# Fitting a nanobody to the loops of a RutC family protein

The site on this RutC family protein from Smittium culicis posed a mixed chemical problem. It was built from loops, with phenylalanines and prolines lying among charged side chains and exposed peptide groups. A binder had to cover the greasy patches without burying polar groups that lacked a partner. All structures and binding outcomes here were computed from models, and none was measured.

Target sequence: MSSIQEVQVPNFPVGQAPYSRAIKAGETVYVSGQLAFDLNTNEFVNGDIVEQTNLCILNVKRVVEAAGSSLDKVVKVTVFLADINDWPAMNVEYAKHFLKPAPARSAFQVAALPFGAKIEMECIAVTN

Starting nanobody sequence: QVQLVETGGGLVQPGGSLRLSCAASGFTFSAKDMGWARQVPGKGLEWVSYISDEGLVAYQDSVKGRFTISRDNAKSTVYLQMNSLKPEDTAVYYCATNTDGFPGVDAAESWGQGTQVTVSS

This is the structural model for those sequences.
């Protein structure tokens, strides 16, 4: 059996760009940065930090579930913020999705995000 | 050589519609994100719309609900359907290949020569 597989997410064609939405390697899933795209329309939602955090996490959830994992099996999250002052409001929304024991996390401000996004999130999950 | 050729511009009355096309060659079209930017008189270059190789789309707030981006990978062509046009939409419109997931004008890798859209009564 292959030890490295591209994760296929329902309703997304496989892209030709030089990255995958997620890679499953053995029992570990590596998820590319997710943004606040509407899960039904695939249109970017330019909402406030709370709405964008929610959608970002729901997109992470969709991807890890397609890989045979779940949010409670996420072990590492990296949060990219456009504005570090959004951290408290981001945290309130984040905590609704990631329950104890919470994943390891780094969060920091970046120079820019695509679409003028307020947040982008990547993660590592396990399938066992 | 990468080439992007825009067509479909013209003069239209307010409230009218135009469909822009961008024929692409010289690269693997299905693997590239594509976008539209415009040069508005007196305002500089601004992004208008983005479409990823996976079909994710984004729009500048001023055009949401009026403009629709689409792509046809079999024809190596990206489109911009522009409805309910306003005088403020008057610009030279450029097609671009963008860095994956980053639709700003600074992230564009290649540009076309542009097509003029003029909205005037």
């Amino acid at each position: 059996m292959s030890s490295i597989q591209e994760v296929q997410v329902p309703n997304f064609p496989v892209g030709q760009a030089p990255y995958s939405r997620a890679i499953k390697a053995g029992e570990t899933v590596y998820v590319s940065g997710q943004l606040a795209f509407d899960l039904n329309t695939n249109e970017f939602v330019n909402g406030d930090i709370v709405e964008q955090t929610n959608l970002c996490i729901l997109n992470v959830k969709r991807v890890v579930e397609a890989a045979g994992s779940s949010l409670d099996k996420v072990v590492k999250v990296t949060v990219f913020l456009a504005d570090i002052n959004d951290w408290p409001a981001m945290n309130v929304e984040y905590a609704k999705h990631f329950l104890k024991p919470a994943p390891a996390r780094s969060a920091f401000q970046v120079a820019a995000l695509p679409f003028g996004a307020k947040i982008e999130m990547e993660c590592i999950a396990v399938t066992n | 050589q990468v080439q992007l050729v825009e067509t479909g511009g013209g003069l239209v009355q307010p409230g009218g519609s135009l469909r822009l096309s961008c024929a692409a060659s010289g690269f693997t079209f299905s693997a590239k994100d594509m976008g539209w930017a415009r040069q508005v008189p007196g305002k500089g270059l601004e992004w208008v719309s983005y479409i990823s190789d996976e079909g994710l789309v984004a729009y500048q707030d001023s055009v949401k609900g009026r403009f629709t981006i689409s792509r046809d990978n079999a024809k190596s062509t990206v489109y911009l359907q522009m409805n309910s046009l306003k005088p403020e939409d008057t610009a030279v419109y450029y097609c671009a290949t963008n860095t994956d997931g980053f639709p700003g004008v600074d992230a564009a890798e290649s540009w076309g020569q542009g097509t003029q859209v003029t909205v005037s009564s």

Numbering runs sequentially along each chain, not by an antibody scheme. CDR2 made most of the starting contacts, from target F12 through R21 and F37 to F44. CDR1 met target Q16, and CDR3 lay against target A112 through F115. Every change was in the nanobody, and each mutant was compared with the parent sequence, meaning the best design up to that point.

## E54L

Binding was evaluated for E54L, which was predicted to hurt it. In CDR2, E54 had rested against target G15 and formed a salt bridge with target R21. Leucine could not keep that charge pair, but the mutant could not be placed reliably, so the cause remained uncertain. The change was dropped.

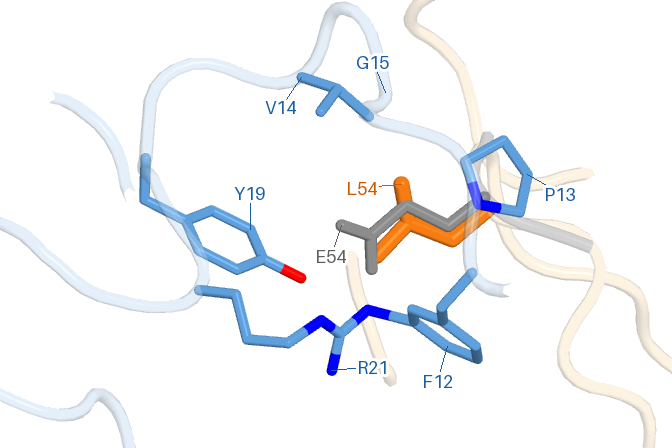
E54L near target F12, G15 and R21, with the old side chain in gray, the new one in orange and target residues in blue. In every panel, a dashed line is a polar contact in that particular model; the text follows the consensus of the predictions, so the two can differ.

## A31R and F102D

The A31R and F102D mutant showed a large loss in predicted affinity, with no dependable pose, and was discarded. A31 in CDR1 had touched target Q16, while F102 in CDR3 covered target A112, L113 and P114. A carboxylate would suit that nonpolar patch poorly, though the bulky arginine could also have been responsible.

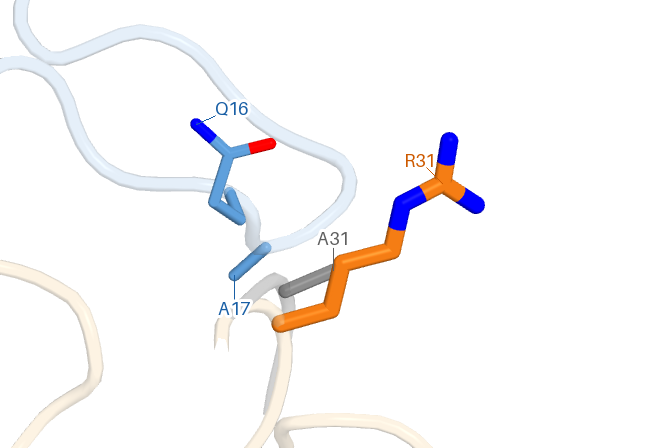
A31R with target Q16 and A17.

## S52T and L56Q

Against the parent sequence, the predicted outcome for S52T with L56Q was a gain. In CDR2, S52 had lacked a steady partner, whereas T52 reached target F115, plausibly through its added methyl group. Q56 kept the leucine's contacts with target F12 and F37 but lost N42. Binder S30 also gained target Q16 and binder E54 gained target F12, while binder P103 left target F115. Neither change could be credited alone, and both were carried forward.

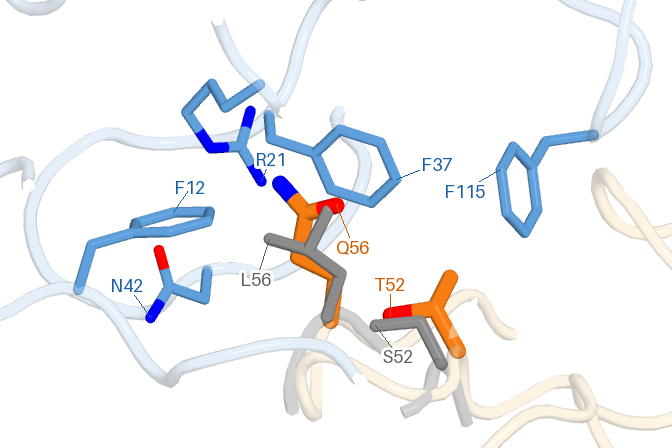
L56Q and S52T with target F12, F37, N42 and F115.

## D53M and Y59W

Combining D53M with Y59W was predicted to hurt binding badly, and the pair was rejected. D53 had hydrogen-bonded to the backbone of target Q16 and A17, which a methionine side chain could hardly reproduce. Y59 had leaned on target E43. With no trustworthy model of the complex, the lost hydrogen bonds were only a likely explanation.

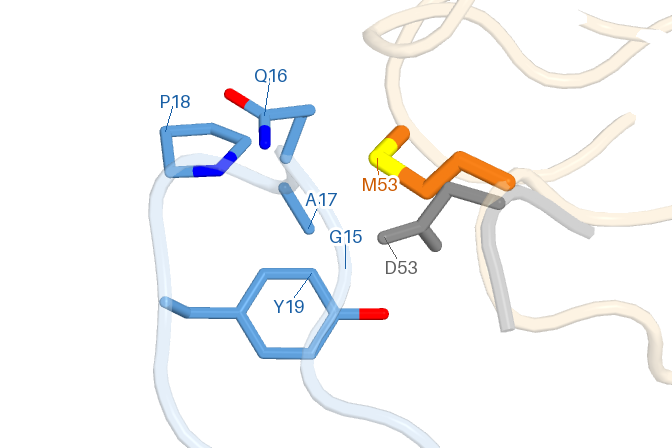
D53M with target G15 through Y19.

## E54M and A58Y

The mutant carrying E54M and A58Y suffered a large predicted affinity loss and was set aside without a reliable pose. Methionine removed the charge that had paired with target R21. A58 had been tucked against target F44 and F115, where a tyrosine ring may not have fitted.

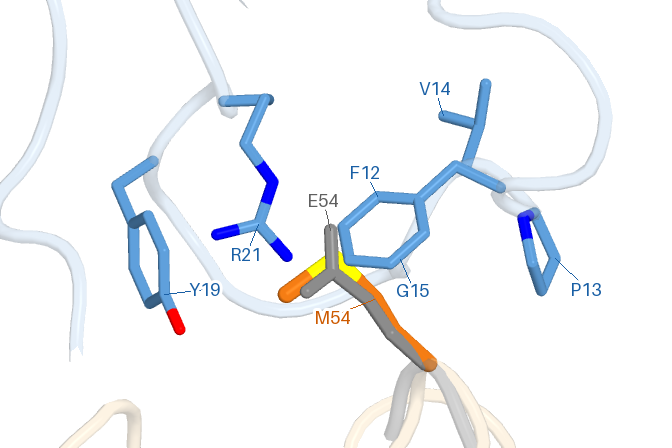
E54M with target F12 through G15, Y19 and R21.

## Q56G and D100F

For Q56G with D100F, the computed binding outcome was a wash, so the parent sequence stayed. Glycine gave up the glutamine's packing against target F12 and F37, only grazing F37 and N42. The backbone of binder E54 and G55 gained hydrogen bonds to target N42, while framework D61 lost its bond to target N46. In CDR3, D100 had brushed target Y19, P114 and F115, and F100 merely brushed P114. Gains and losses may have cancelled.

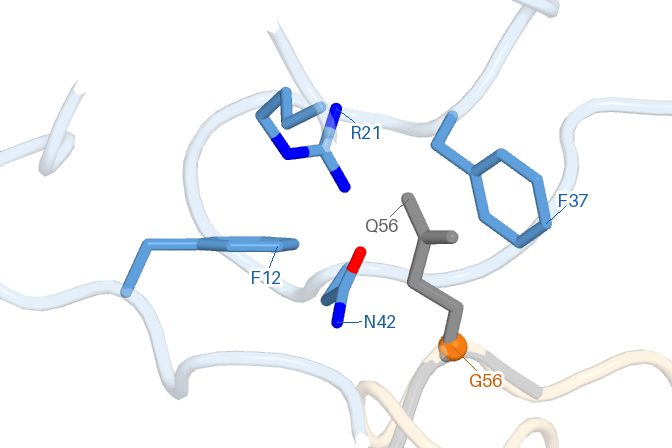
Q56G with target F12, R21, F37 and N42.

## E54V

Tested alone, E54V was predicted to help binding and entered the parent sequence. Valine surrendered the salt bridge to target R21 and the contact with G15, and settled against target F12 and P13. Binder Q56 gained target N42, while binder D53 lost its packing against target A17.

The salt bridge was therefore dispensable in this background. A short, branched side chain may have fitted the two nonpolar rings better than a longer one, although leucine had been tried in a different parent sequence and methionine only alongside A58Y.

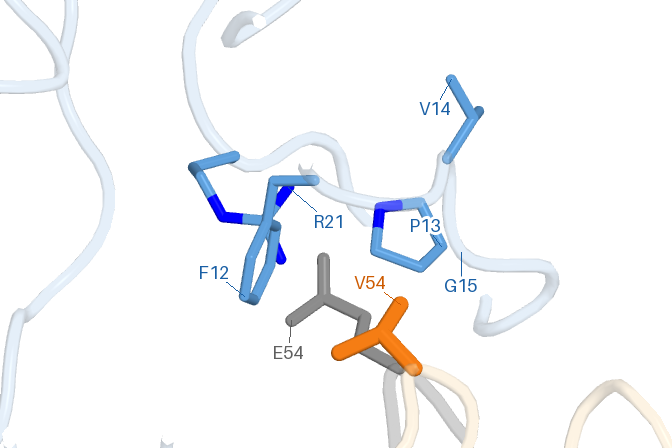
E54V with target F12 through G15 and R21.

## Q56A and F102M

Q56A with F102M brought a steep loss in predicted affinity, gave no credible pose and was dropped. Q56 had lain against target F12, F37 and N42, whereas F102 only skimmed target P114 and F115 in this parent sequence. The earlier tolerance of glycine at 56 cast suspicion on losing the F102 ring, but so light a contact did not explain the size of the loss.

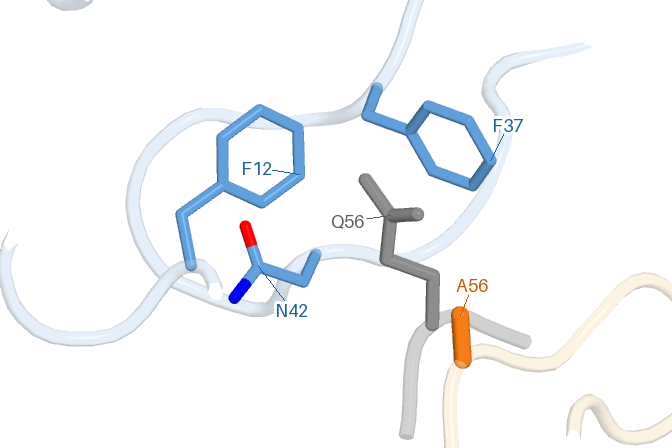
Q56A with target F12, F37 and N42.

## V57T

Relative to the parent sequence, the predicted outcome for V57T was a draw, and it was not adopted here. Threonine has nearly the shape of valine, and the backbone hydrogen bonds to target N42 and F44 survived. Residue 57 lost its contact with target E43, and binder Q56 lost target N42, at no evident cost.

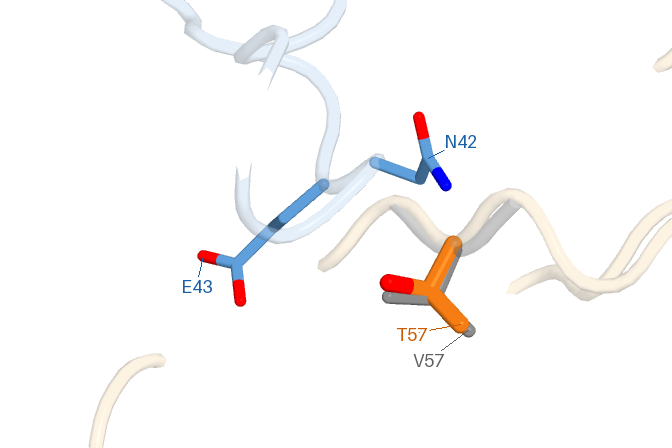
V57T with target N42 and E43.

## A58F and P103V

A58F together with P103V was predicted to weaken binding severely, and neither was kept. Again an aromatic ring replaced the alanine beside target F44 and F115, and again no pose was convincing. Crowding was plausible, but P103, which had lightly touched target A112 through P114, may also have held CDR3 in shape.

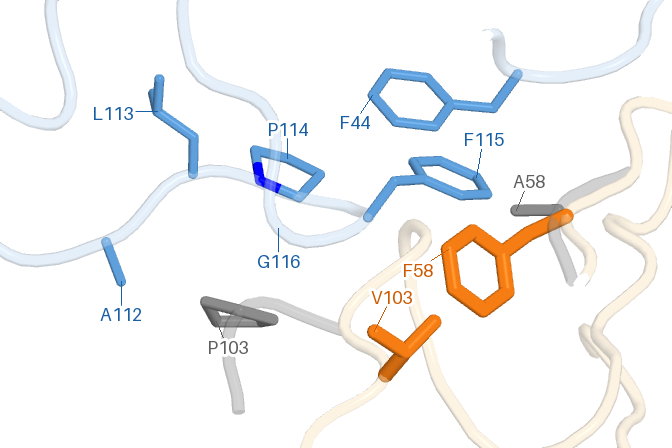
A58F and P103V with target F44 and A112 through G116.

## T99I and P103R

The T99I and P103R mutant lost heavily in predicted affinity and was rejected. T99 had rested on target P18 and P103 had grazed target A112 through P114, but neither replacement found a steady partner. Binder F102 gained packing against target L113 and P114, while binder Q56 lost target N42. Removing the proline may have reshaped CDR3, though its effect was not isolated.

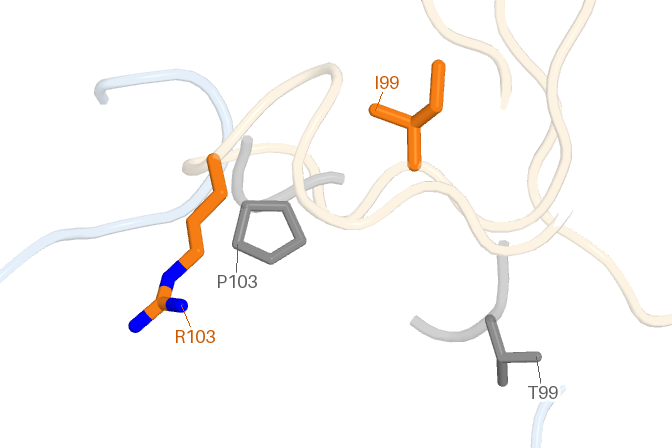
P103R and T99I, with the old binder laid onto the new pose and no target residue close enough to be drawn.

## V57T and D100G

The predicted outcome for V57T with D100G was a gain, and this mutant became the parent sequence. T57 retained the backbone bonds to target N42 and F44. G100 gave up the aspartate's contact with target Y19 and only brushed target P114 and F115. Its neighbor G101, however, formed a backbone-to-backbone hydrogen bond with target F115, and binder F102 settled onto target A112 and L113.

Since V57T alone had been neutral, D100G was the likely source of the gain. Glycine's conformational freedom may have let CDR3 lie closer to the target loop.

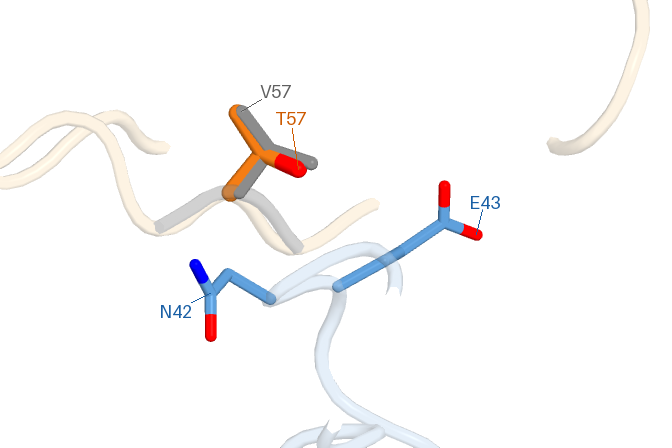
V57T with target N42 and E43.

## T57D and G101N

Pairing T57D with G101N was predicted to do great harm to binding, and the pair was discarded. Both residues had bonded through their main chains, T57 to target N42 and F44 and G101 to target F115. Aspartate might have been repelled by target E43, and asparagine might have distorted CDR3, but no reliable structure emerged to distinguish these ideas.

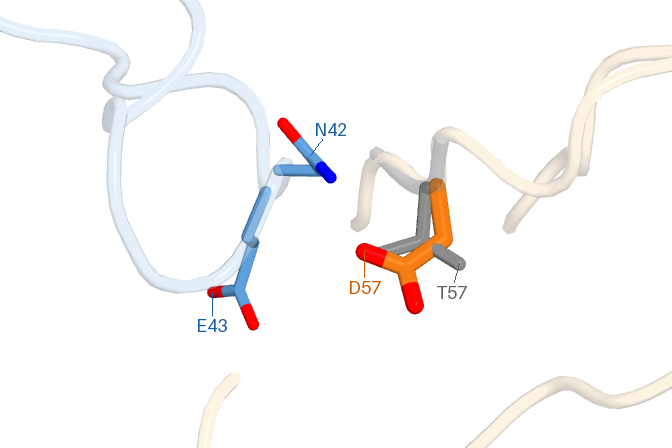
T57D near target N42 and E43, with the mutant laid onto the earlier design's pose.

## T52M and Q56L

T52M with Q56L gave a predicted affinity loss and was not retained. M52 still touched target F115, and L56 added target N42 to F12 and F37. Binder T99 also gained target A17. Yet binder G101 lost its bond to target F115, and binder F102 left target A112 and L113. The longer methionine may have disturbed CDR3 where both approached F115, though leucine's share was unknown.

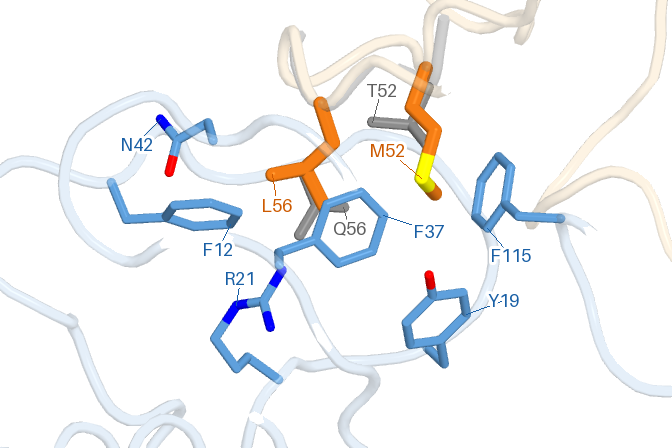
Q56L and T52M with target F12, Y19, R21, F37, N42 and F115.

## Q56R and Y59W

Set against the parent sequence, Q56R with Y59W was a large predicted loss and was dropped. R56 kept target F12 and F37 and hydrogen-bonded to target N42 and N59, but it brought positive charge close to target R21 and R62. W59 touched target E43 as tyrosine had, and binder G101 lost its bond to target F115. Repulsion may have outweighed the new hydrogen bonds, although tryptophan could not be cleared.

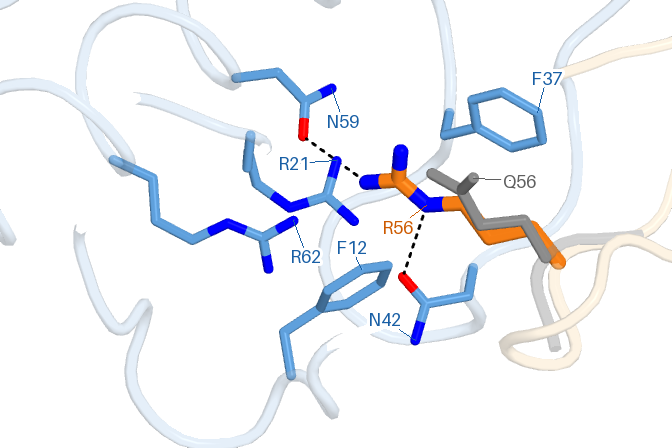
Q56R with target F12, R21, F37, N42, N59 and R62.

## A31V and G101Y

A31V combined with G101Y was predicted to hurt binding, so the parent sequence stood. V31 added target A17 to its contact with Q16. Y101 found no steady partner and lost the glycine's bond to target F115, while binder F102 shifted from target A112 through P114 onto F115. This suggested that a large side chain at 101 upset the seating of CDR3.

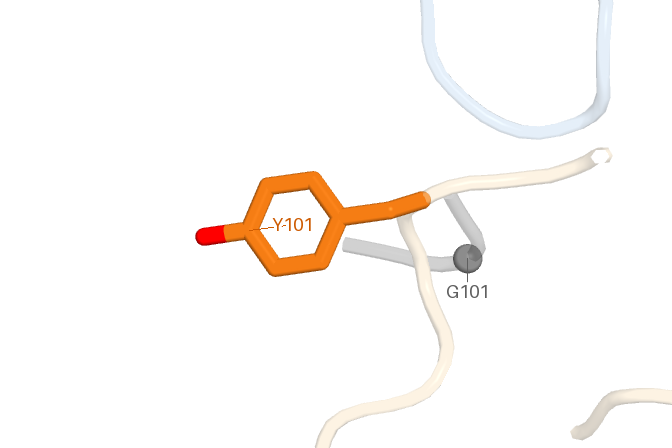
G101Y, with the old binder laid onto the new pose and no target residue close enough to be drawn.

## D53I and G100Y

The D53I and G100Y mutant fell sharply in predicted affinity, had no dependable pose and was rejected. Isoleucine could not replace the aspartate's hydrogen bonds to the backbone of target Q16 and A17. Tyrosine added bulk where glycine had skimmed target P114 and F115. Either could have mattered.

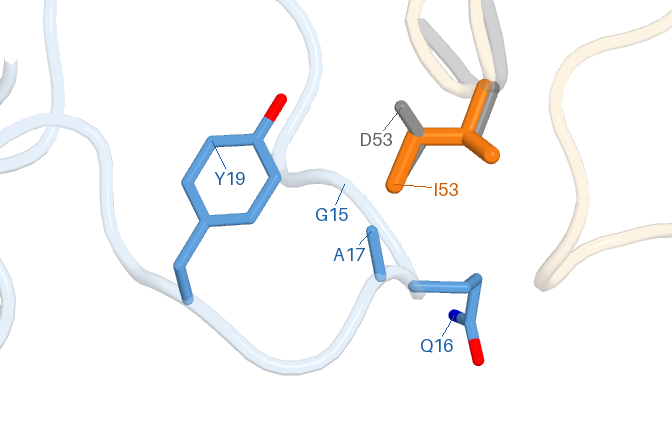
D53I near target G15, Q16, A17 and Y19, with the mutant laid onto the earlier design's pose.

## D53G and G100L

For D53G with G100L, the predicted outcome against the parent sequence was a large loss, and neither was kept. The pose was again unresolved. Glycine could not crowd target Q16 and A17, so the missing carboxylate was the more natural suspect at 53, although leucine at 100 could also have restricted CDR3.

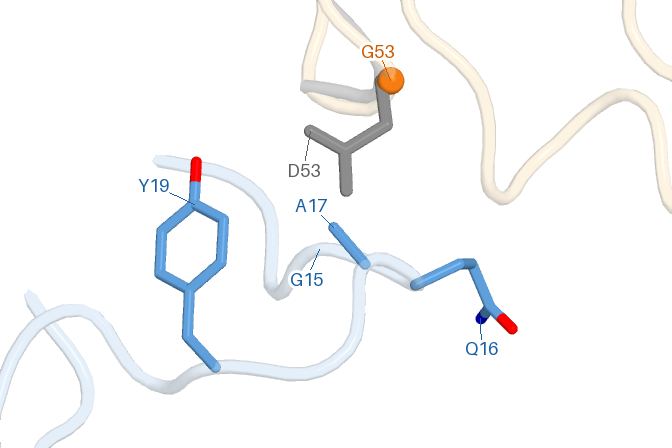
D53G near target G15, Q16, A17 and Y19, with the mutant laid onto the earlier design's pose.

## The resulting design and what the target favored

The best design carried S52T, E54V, L56Q, V57T and D100G. Its predicted binding was far better than that of the starting nanobody, although the modelled interface was only moderately confident.

Final sequence: QVQLVETGGGLVQPGGSLRLSCAASGFTFSAKDMGWARQVPGKGLEWVSYITDVGQTAYQDSVKGRFTISRDNAKSTVYLQMNSLKPEDTAVYYCATNTGGFPGVDAAESWGQGTQVTVSS

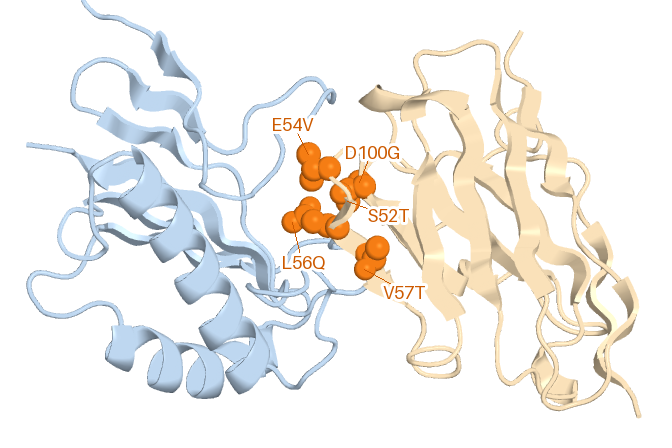
The whole final complex, with the target in pale blue, the binder in pale orange and side chains that differ from the start as orange spheres.

In CDR2, the predictions favored compact side chains against the target's rings: threonine at 52 beside F115, valine at 54 against F12 and P13, and alanine at 58 against F44 and F115. Neutral glutamine suited 56, beside target F12 and F37. Aspartate at 53 bonded to the backbone of target Q16 and A17, and either valine or threonine at 57 supported backbone pairing with target N42 and F44. Binder A31, Y50 and Y59 completed the packing, with framework D61 and K64 hydrogen-bonding to target N46 and the F44 backbone, respectively.

In CDR3, the models favored glycines at 100 and 101, with the latter bonding to the backbone of target F115, followed by phenylalanine over target A112 through P114 and a retained proline at 103.

The predictions argued against removing D53, F102 or P103, and against aromatic rings at 58, tryptophan at 59, arginine at 56, aspartate at 57 or larger residues at 101. These warnings all came from paired changes, so each remained an inference. Overall, the models favored a close fit that preserved hydrogen bonds to the target's backbone over added bulk or charge.